# Antibody variants against a Pseudomonas HEAT repeat protein

The target is a HEAT repeat domain-containing protein from Pseudomonas, possibly just one domain of it. The binder is an antibody Fv, with residues labelled VH or VL and numbered sequentially along each chain.

Target sequence: MQKPSRNEAIANSYENIYDHGQRVRVKAWVALQAGDMEEAKKLLFIADLCDRSLVKVLARNPIWYS

Starting design: VH: QITLKESGPTLVKPTQTLTLTCTFSGFSLSKRFKLVSWIRQPPGKALEWLALIVPDKLKENNPSLKSRLTVTKDTSKNQVVLTMTNMDPVDTATYYCARQGRKPAFEYWGQGTLVTVSS VL: DIQMTQSPSSLSTSVGDRVTITCRASQGIDNYLAWYQQKPGKAPKLLIYEASSLASGVASRFSGSGSGTDFTFTISSLQPEDVATYFCQQNEDTPWTFGQGTKLEIK

Predicted structure:
Amino acid sequence: MQKPSRNEAIANSYENIYDHGQRVRVKAWVALQAGDMEEAKKLLFIADLCDRSLVKVLARNPIWYS
Amino acid sequence: QITLKESGPTLVKPTQTLTLTCTFSGFSLSKRFKLVSWIRQPPGKALEWLALIVPDKLKENNPSLKSRLTVTKDTSKNQVVLTMTNMDPVDTATYYCARQGRKPAFEYWGQGTLVTVSS
Amino acid sequence: DIQMTQSPSSLSTSVGDRVTITCRASQGIDNYLAWYQQKPGKAPKLLIYEASSLASGVASRFSGSGSGTDFTFTISSLQPEDVATYFCQQNEDTPWTFGQGTKLEIK
Repeated sequence: MQKPSRNEAIANSYENIYDHGQRVRVKAWVALQAGDMEEAKKLLFIADLCDRSLVKVLARNPIWYS
Repeated sequence: QITLKESGPTLVKPTQTLTLTCTFSGFSLSKRFKLVSWIRQPPGKALEWLALIVPDKLKENNPSLKSRLTVTKDTSKNQVVLTMTNMDPVDTATYYCARQGRKPAFEYWGQGTLVTVSS
Repeated sequence: DIQMTQSPSSLSTSVGDRVTITCRASQGIDNYLAWYQQKPGKAPKLLIYEASSLASGVASRFSGSGSGTDFTFTISSLQPEDVATYFCQQNEDTPWTFGQGTKLEIK
């Protein structure tokens, strides 16, 4: 198995954080459907933290193509 | 070479909605994980970051303006669009689109467009 | 929000002089700081990224140093074409914020 390129490594990190945030947003939607507004707000806050982490990863590690 | 160009109205009345377009040449918005920002500069003042878009993933607005800003993309035209509602004279500024390059900083800037908000 | 305090706000000096401009961040930003040059009516031009790394095609008389909260930008020998406004920008966390700028003049 070959070592992933710099771009592949950054993209994998980004995808992991993105997928986690999406899972959290699904849980927030479920909480909203159940009328649990406090749980939904907590989960949406966590999803926002995931979004901020994604921006940091990309801003600090630009993906480029030669 | 990568170039960016802002286009849109140069005069807007208070309360109107501003729509600006950034057109890209030399790269495609369909490429993954490209971070594009809108930044403005009031005459004689500091630059203010407005919003970003990663075209196929996520967006973030400056919290001080968050309800007024919308950023979208049109991949077929290779464009990013900024919409800003309820314009006020204090929003008079030169508006830039900018993108990071290979460096973790804003390496590519459009020429900017001056938007004046006046009766 | 991370505030960037830049000094001096303006500076007038002679060709050949050493120029020093500083930025201070309201909280630690590691080395996530860039320096830009902006001439009237033009978009900013990136000079320094990651506090001390020279951008492509930028003259070697420009340099940057610092980490954490205190950062310095230096022009080792001022040239006539260096008349511009210079400002720092942190990219540690959004909203990304900019210094107010230092207007540099000759004579």

The site spans two helical stretches of the target, A11 to Q22 and D51 to R60, and a loop from P62 to Y65. It mixes nonpolar residues such as V55, L58 and A59 with aromatic rings and the charges of E15, D51, R52, K56 and R60.

Every structure here is predicted, and every outcome is inferred from those predictions rather than measured. Each variant is compared with the baseline, the best design up to that point.

## 1. How does VH R102→F fare?

Result: The modelled interface deteriorates. In CDR-H3, the arginine lies against target W64, a pairing that can allow cation–π attraction. Phenylalanine offers a ring but no charge, and the variant cannot be placed reliably on the target.

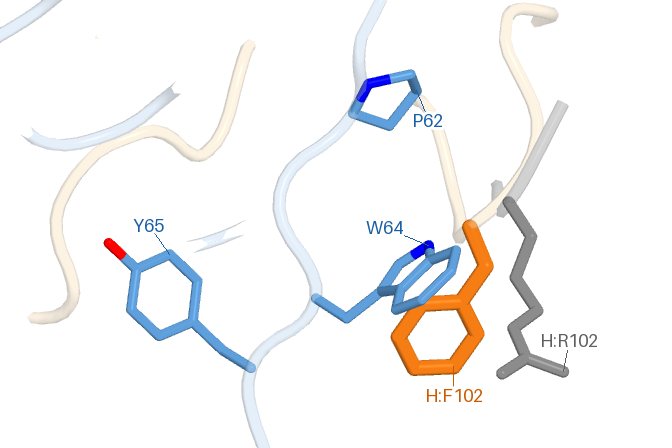
VH R102→F near target P62, W64 and Y65, with the old side chain gray, the new one orange and the target's residues blue. Here and below, any dashes link polar atoms that lie close in one sampled model; the description keeps to bonds found in a majority of the models.

## 2. What does VH V54→W do?

Result: The modelled interface deteriorates sharply. This CDR-H2 valine rests against target L58, while tryptophan leaves the docking uncertain. The large indole probably exceeds the available space.

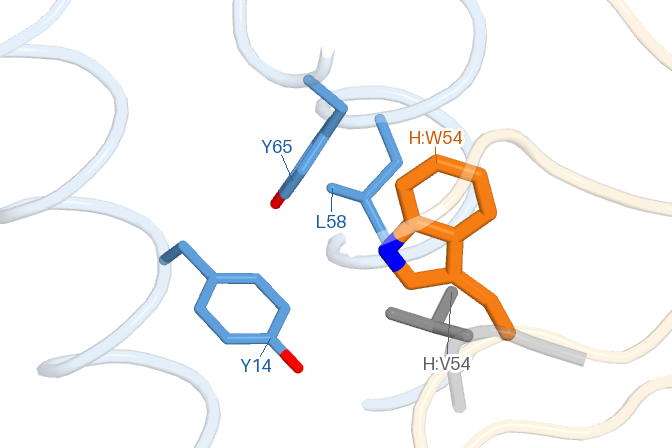
VH V54→W with target Y14, L58 and Y65.

## 3. What follows from VH E60→I?

Result: The modelled interface improves, and the edit joins the baseline. Glutamate in CDR-H2 only grazes target V55, whereas isoleucine settles against it. A branched hydrocarbon likely suits that nonpolar neighbour better than a carboxylate, although VH P104 loses contact with target P62.

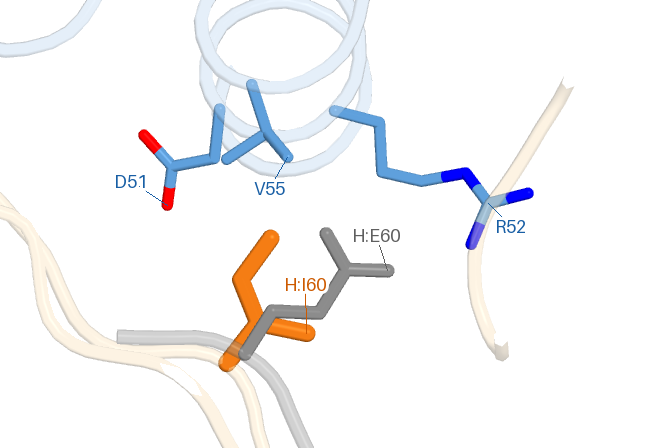
VH E60→I beside target D51, R52 and V55.

## 4. How does VH F33→I compare?

Result: The modelled interface deteriorates. The CDR-H1 phenylalanine reaches across target A11, Y14, E15, L58 and I63; isoleucine meets only L58 and W64. Its neighbours VH R32 and VH K34 lose hydrogen bonds to the target's loop, suggesting that the ring helps position CDR-H1.

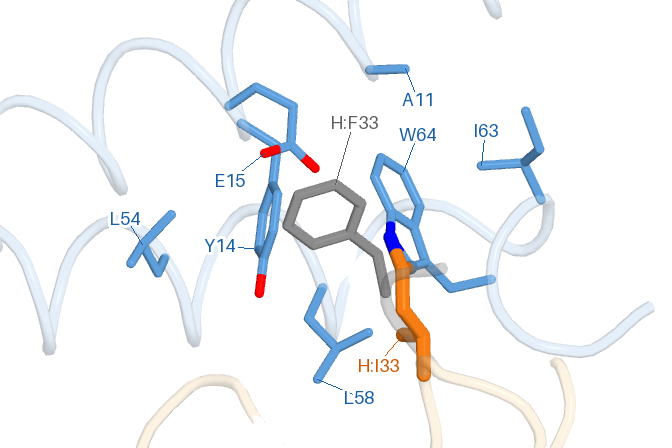
VH F33→I among target A11, Y14, E15, L58, I63 and W64.

## 5. What happens with VH L35→R?

Result: A large deterioration of the modelled interface follows. This CDR-H1 leucine touches target L58, and with arginine no dependable arrangement emerges. A long, charged side chain is probably hard to accommodate against this nonpolar patch.

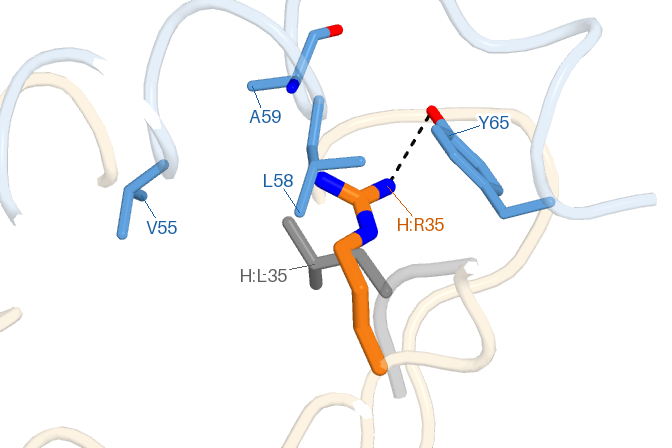
VH L35→R near target V55, L58, A59 and Y65.

## 6. Where does VH R102→D lead?

Result: The modelled interface deteriorates severely. Aspartate shortens the side chain that lies against target W64 and reverses its charge. Either change could matter, but the docking is too uncertain to show new contacts.

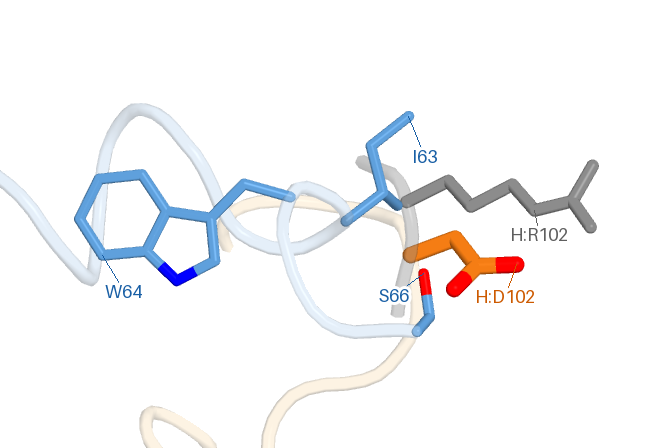
VH R102→D with target I63, W64 and S66.

## 7. What is the effect of VH Q100→L?

Result: The modelled interface deteriorates greatly. In the baseline, this CDR-H3 glutamine hydrogen-bonds to the backbone of target L58 and touches target P62. Leucine's side chain cannot form that bond, which may explain why the variant has no reliable placement.

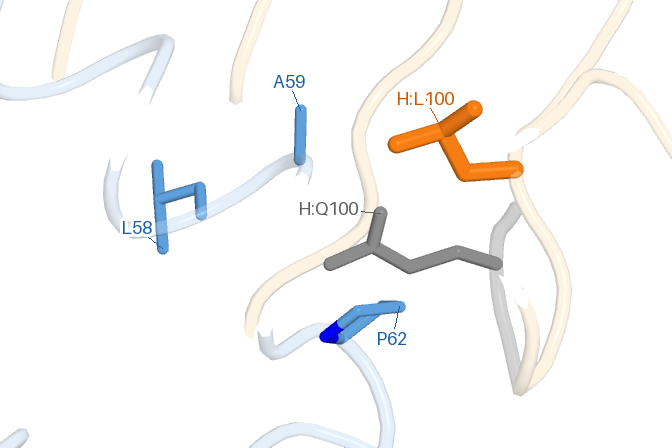
VH Q100→L beside target L58, A59 and P62.

## 8. How does VH L58→D turn out?

Result: The modelled interface deteriorates steeply. This CDR-H2 leucine sits against target D51 and L54, while the aspartate variant's position is unresolved. The edit plausibly sacrifices nonpolar contact and brings like charges together at target D51.

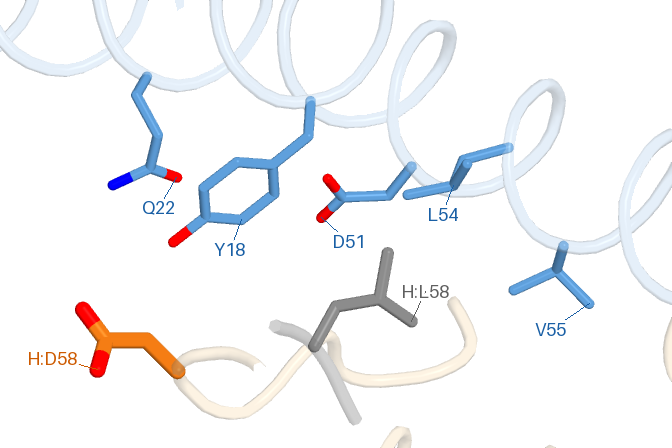
VH L58→D, laid onto the earlier design's pose, with target Y18, D51, L54 and V55.

## 9. What comes of VH R102→N?

Result: The modelled interface deteriorates. Arginine's contact with target W64 gives way to a faint brush with P62, and CDR-H1 loses contacts with target Y65 and A11 despite gains in CDR-H2. Asparagine is polar, but may lack the necessary reach or charge.

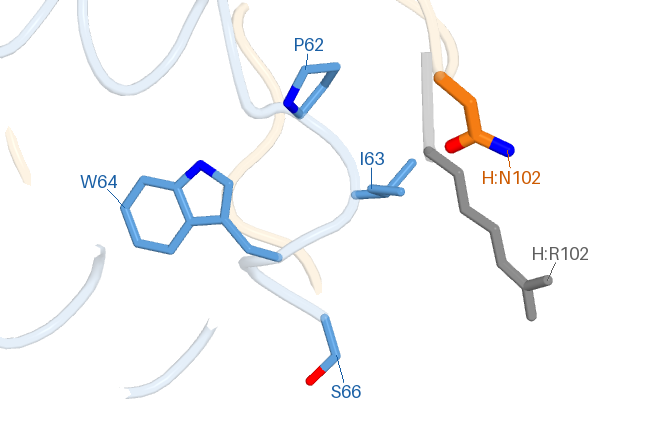
VH R102→N near target P62, I63, W64 and S66.

## 10. How does VH R102→H fare?

Result: The modelled interface deteriorates here too. Histidine skims target P62 instead of engaging W64. Taken together, the replacements suggest that neither a ring nor polarity substitutes for arginine's long, positively charged side chain.

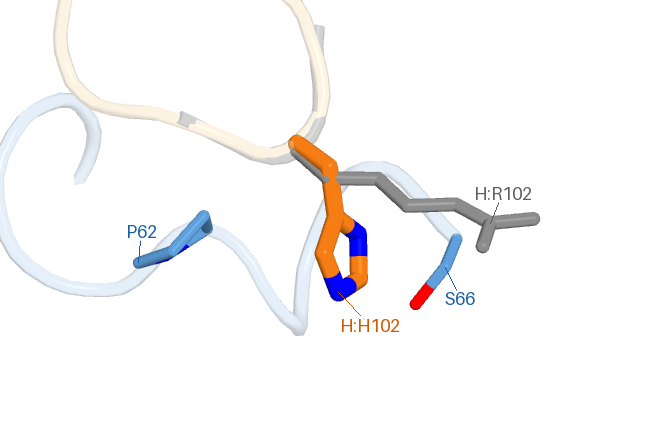
VH R102→H with target P62 and S66, the old binder laid onto the new pose.

## 11. What does VH P55→T do?

Result: The modelled interface improves, so the edit is carried forward. The CDR-H2 proline has no lasting target contact, but threonine touches and hydrogen-bonds to target Y18, which VH F33 and VH L58 now also meet. These gains appear to outweigh losses that include the salt bridge from VH K57 to target E15.

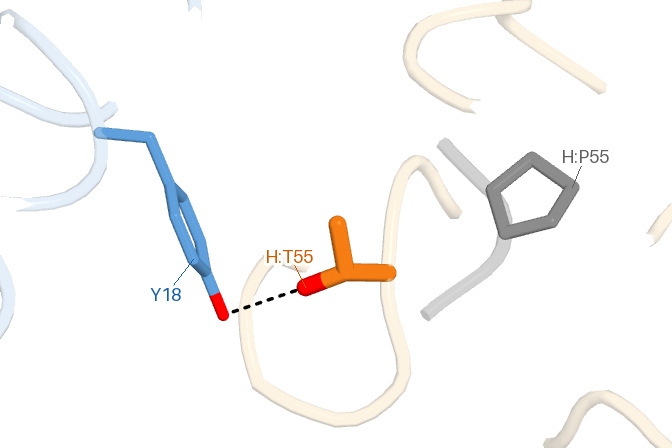
VH P55→T beside target Y18.

## 12. What happens with VH K34→L?

Result: The modelled interface improves, making this variant the baseline. Leucine keeps this CDR-H1 position against target Y65 but gives up lysine's hydrogen bond to the I63 backbone. Meanwhile, VH Q100 shifts from target P62 to A59. A nonpolar side chain may suit the tyrosine ring, though the contacts do not clearly explain the gain.

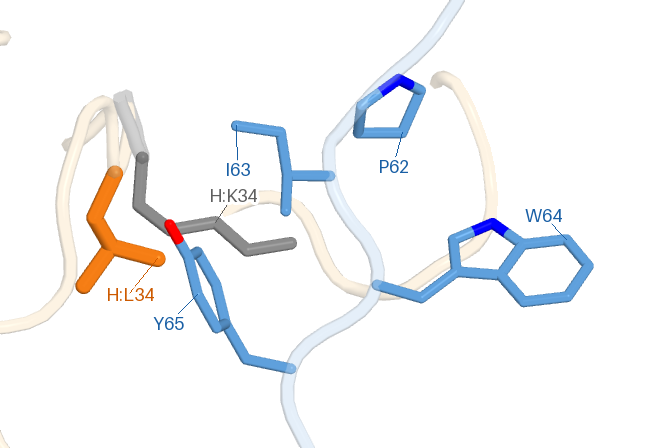
VH K34→L with target P62, I63, W64 and Y65.

## 13. Where does VH F33→L lead?

Result: The modelled interface deteriorates. Leucine retains target Y14 and L58 but lets go of E15, Y18, L54 and I63, and VH R32 loses its salt bridge to target E15. Hydrophobicity without the ring's breadth seems insufficient here.

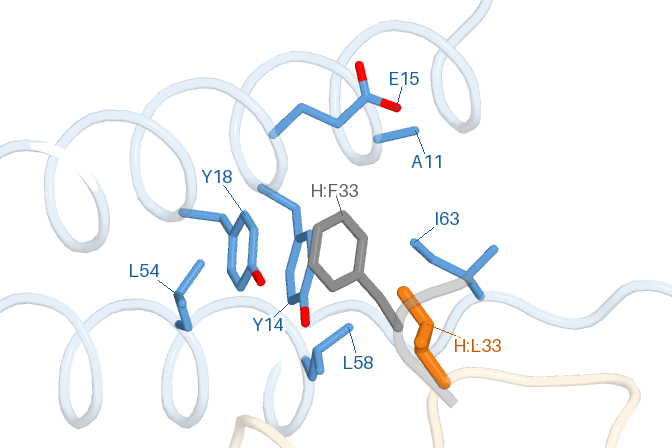
VH F33→L among target Y14, E15, Y18, L54, L58 and I63.

## 14. How does VH F33→Y compare?

Result: This edit makes the modelled interface deteriorate. Tyrosine hydrogen-bonds to target E15 and reaches A11, but loses Y18 and L54, while neighbouring CDR-H1 residues part from target Y65. Accommodating the hydroxyl may shift the loop at a cost the new bond cannot repay.

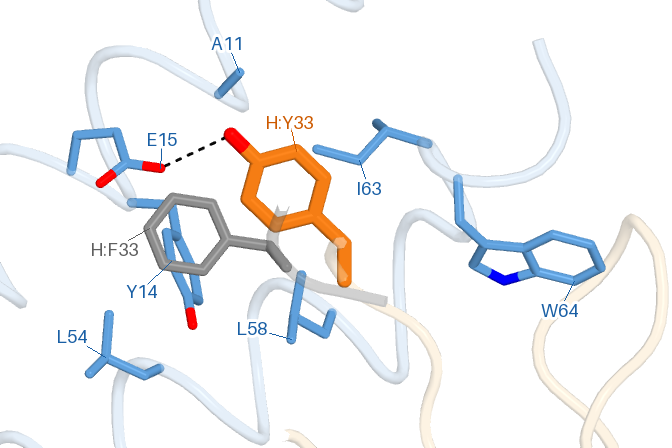
VH F33→Y among target A11, Y14, E15, L58 and I63.

## 15. What follows from VL E92→W?

Result: The modelled interface holds about level, and the baseline stays. In CDR-L3, tryptophan trades glutamate's salt bridge with target R60 for close contact with the same residue, keeping the backbone hydrogen bond. The two ways of meeting arginine may be roughly equivalent.

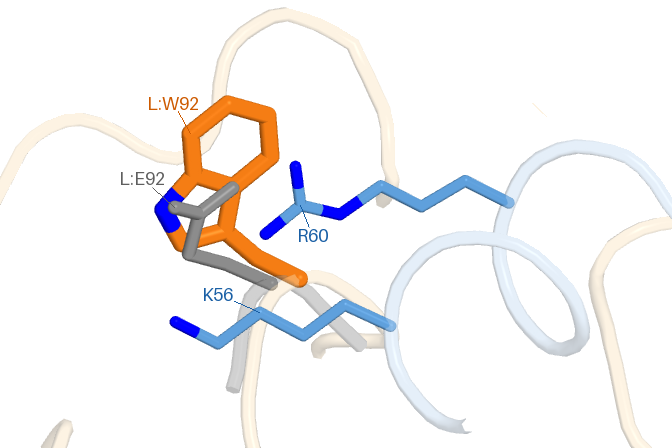
VL E92→W beside target K56 and R60.

## 16. What is the effect of VL D93→Q?

Result: The modelled interface is essentially unchanged in quality, and the edit is not kept. The CDR-L3 aspartate forms a salt bridge with target R52 and touches K56, while glutamine has no consistent partner. Those contacts apparently contribute little overall.

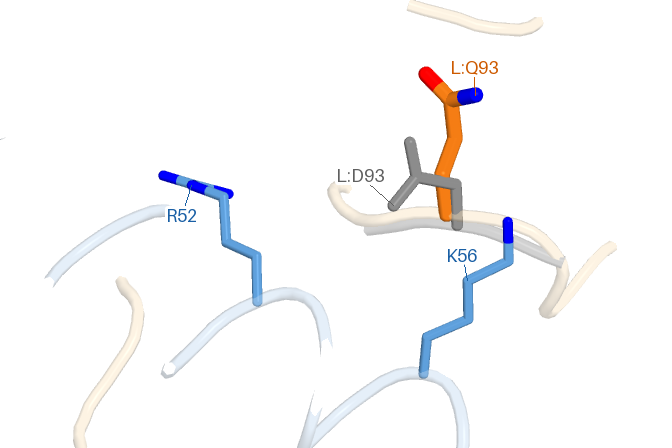
VL D93→Q near target R52 and K56.

## 17. How does VL Y32→L turn out?

Result: The modelled interface neither clearly improves nor deteriorates, so the baseline stands. Both side chains at this CDR-L1 position lean against target R60, although VL E92 loses its backbone hydrogen bond to that arginine. The aromatic ring seems dispensable.

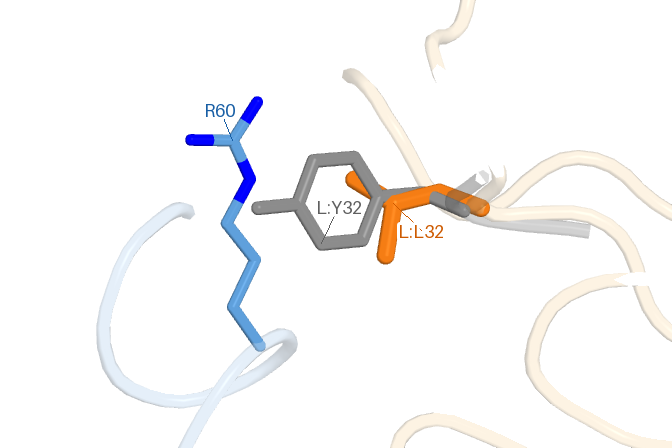
VL Y32→L with target R60.

## Which design ranks best overall?

The best design carries VH E60→I, VH P55→T and VH K34→L. Its modelled interface improves greatly on the start and is predicted with moderate confidence.

Final design: VH: QITLKESGPTLVKPTQTLTLTCTFSGFSLSKRFLLVSWIRQPPGKALEWLALIVTDKLKINNPSLKSRLTVTKDTSKNQVVLTMTNMDPVDTATYYCARQGRKPAFEYWGQGTLVTVSS VL: DIQMTQSPSSLSTSVGDRVTITCRASQGIDNYLAWYQQKPGKAPKLLIYEASSLASGVASRFSGSGSGTDFTFTISSLQPEDVATYFCQQNEDTPWTFGQGTKLEIK

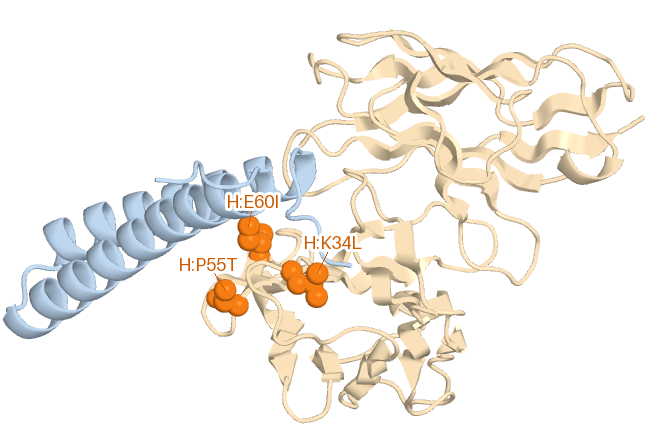
The final complex, with the target pale blue, the binder pale orange and side chains that differ from the start as orange spheres.

## What does this target want from a binder?

The predictions favor an interface carried mainly by VH. Phenylalanine at VH 33 spans both helical stretches and the target's loop. Moderately sized nonpolar side chains, VH V54, VH L58 and VH I60, cover target L54, V55 and L58. Leucine is also preferred at VH 34, against target Y65, and over arginine at VH 35.

Polar groups are favored where they have specific partners: VH T55 with target Y18, VH Q100 with the target backbone around A59, and VH R102 with target W64. VL 32, 92 and 93 each tolerate the one replacement tried.

The predictions argue against charge at the nonpolar patch, great bulk at VH 54, leucine at VH 100, and shorter, neutral or acidic side chains at VH 102. At VH 33, they disfavor both removing the ring and adding a hydroxyl.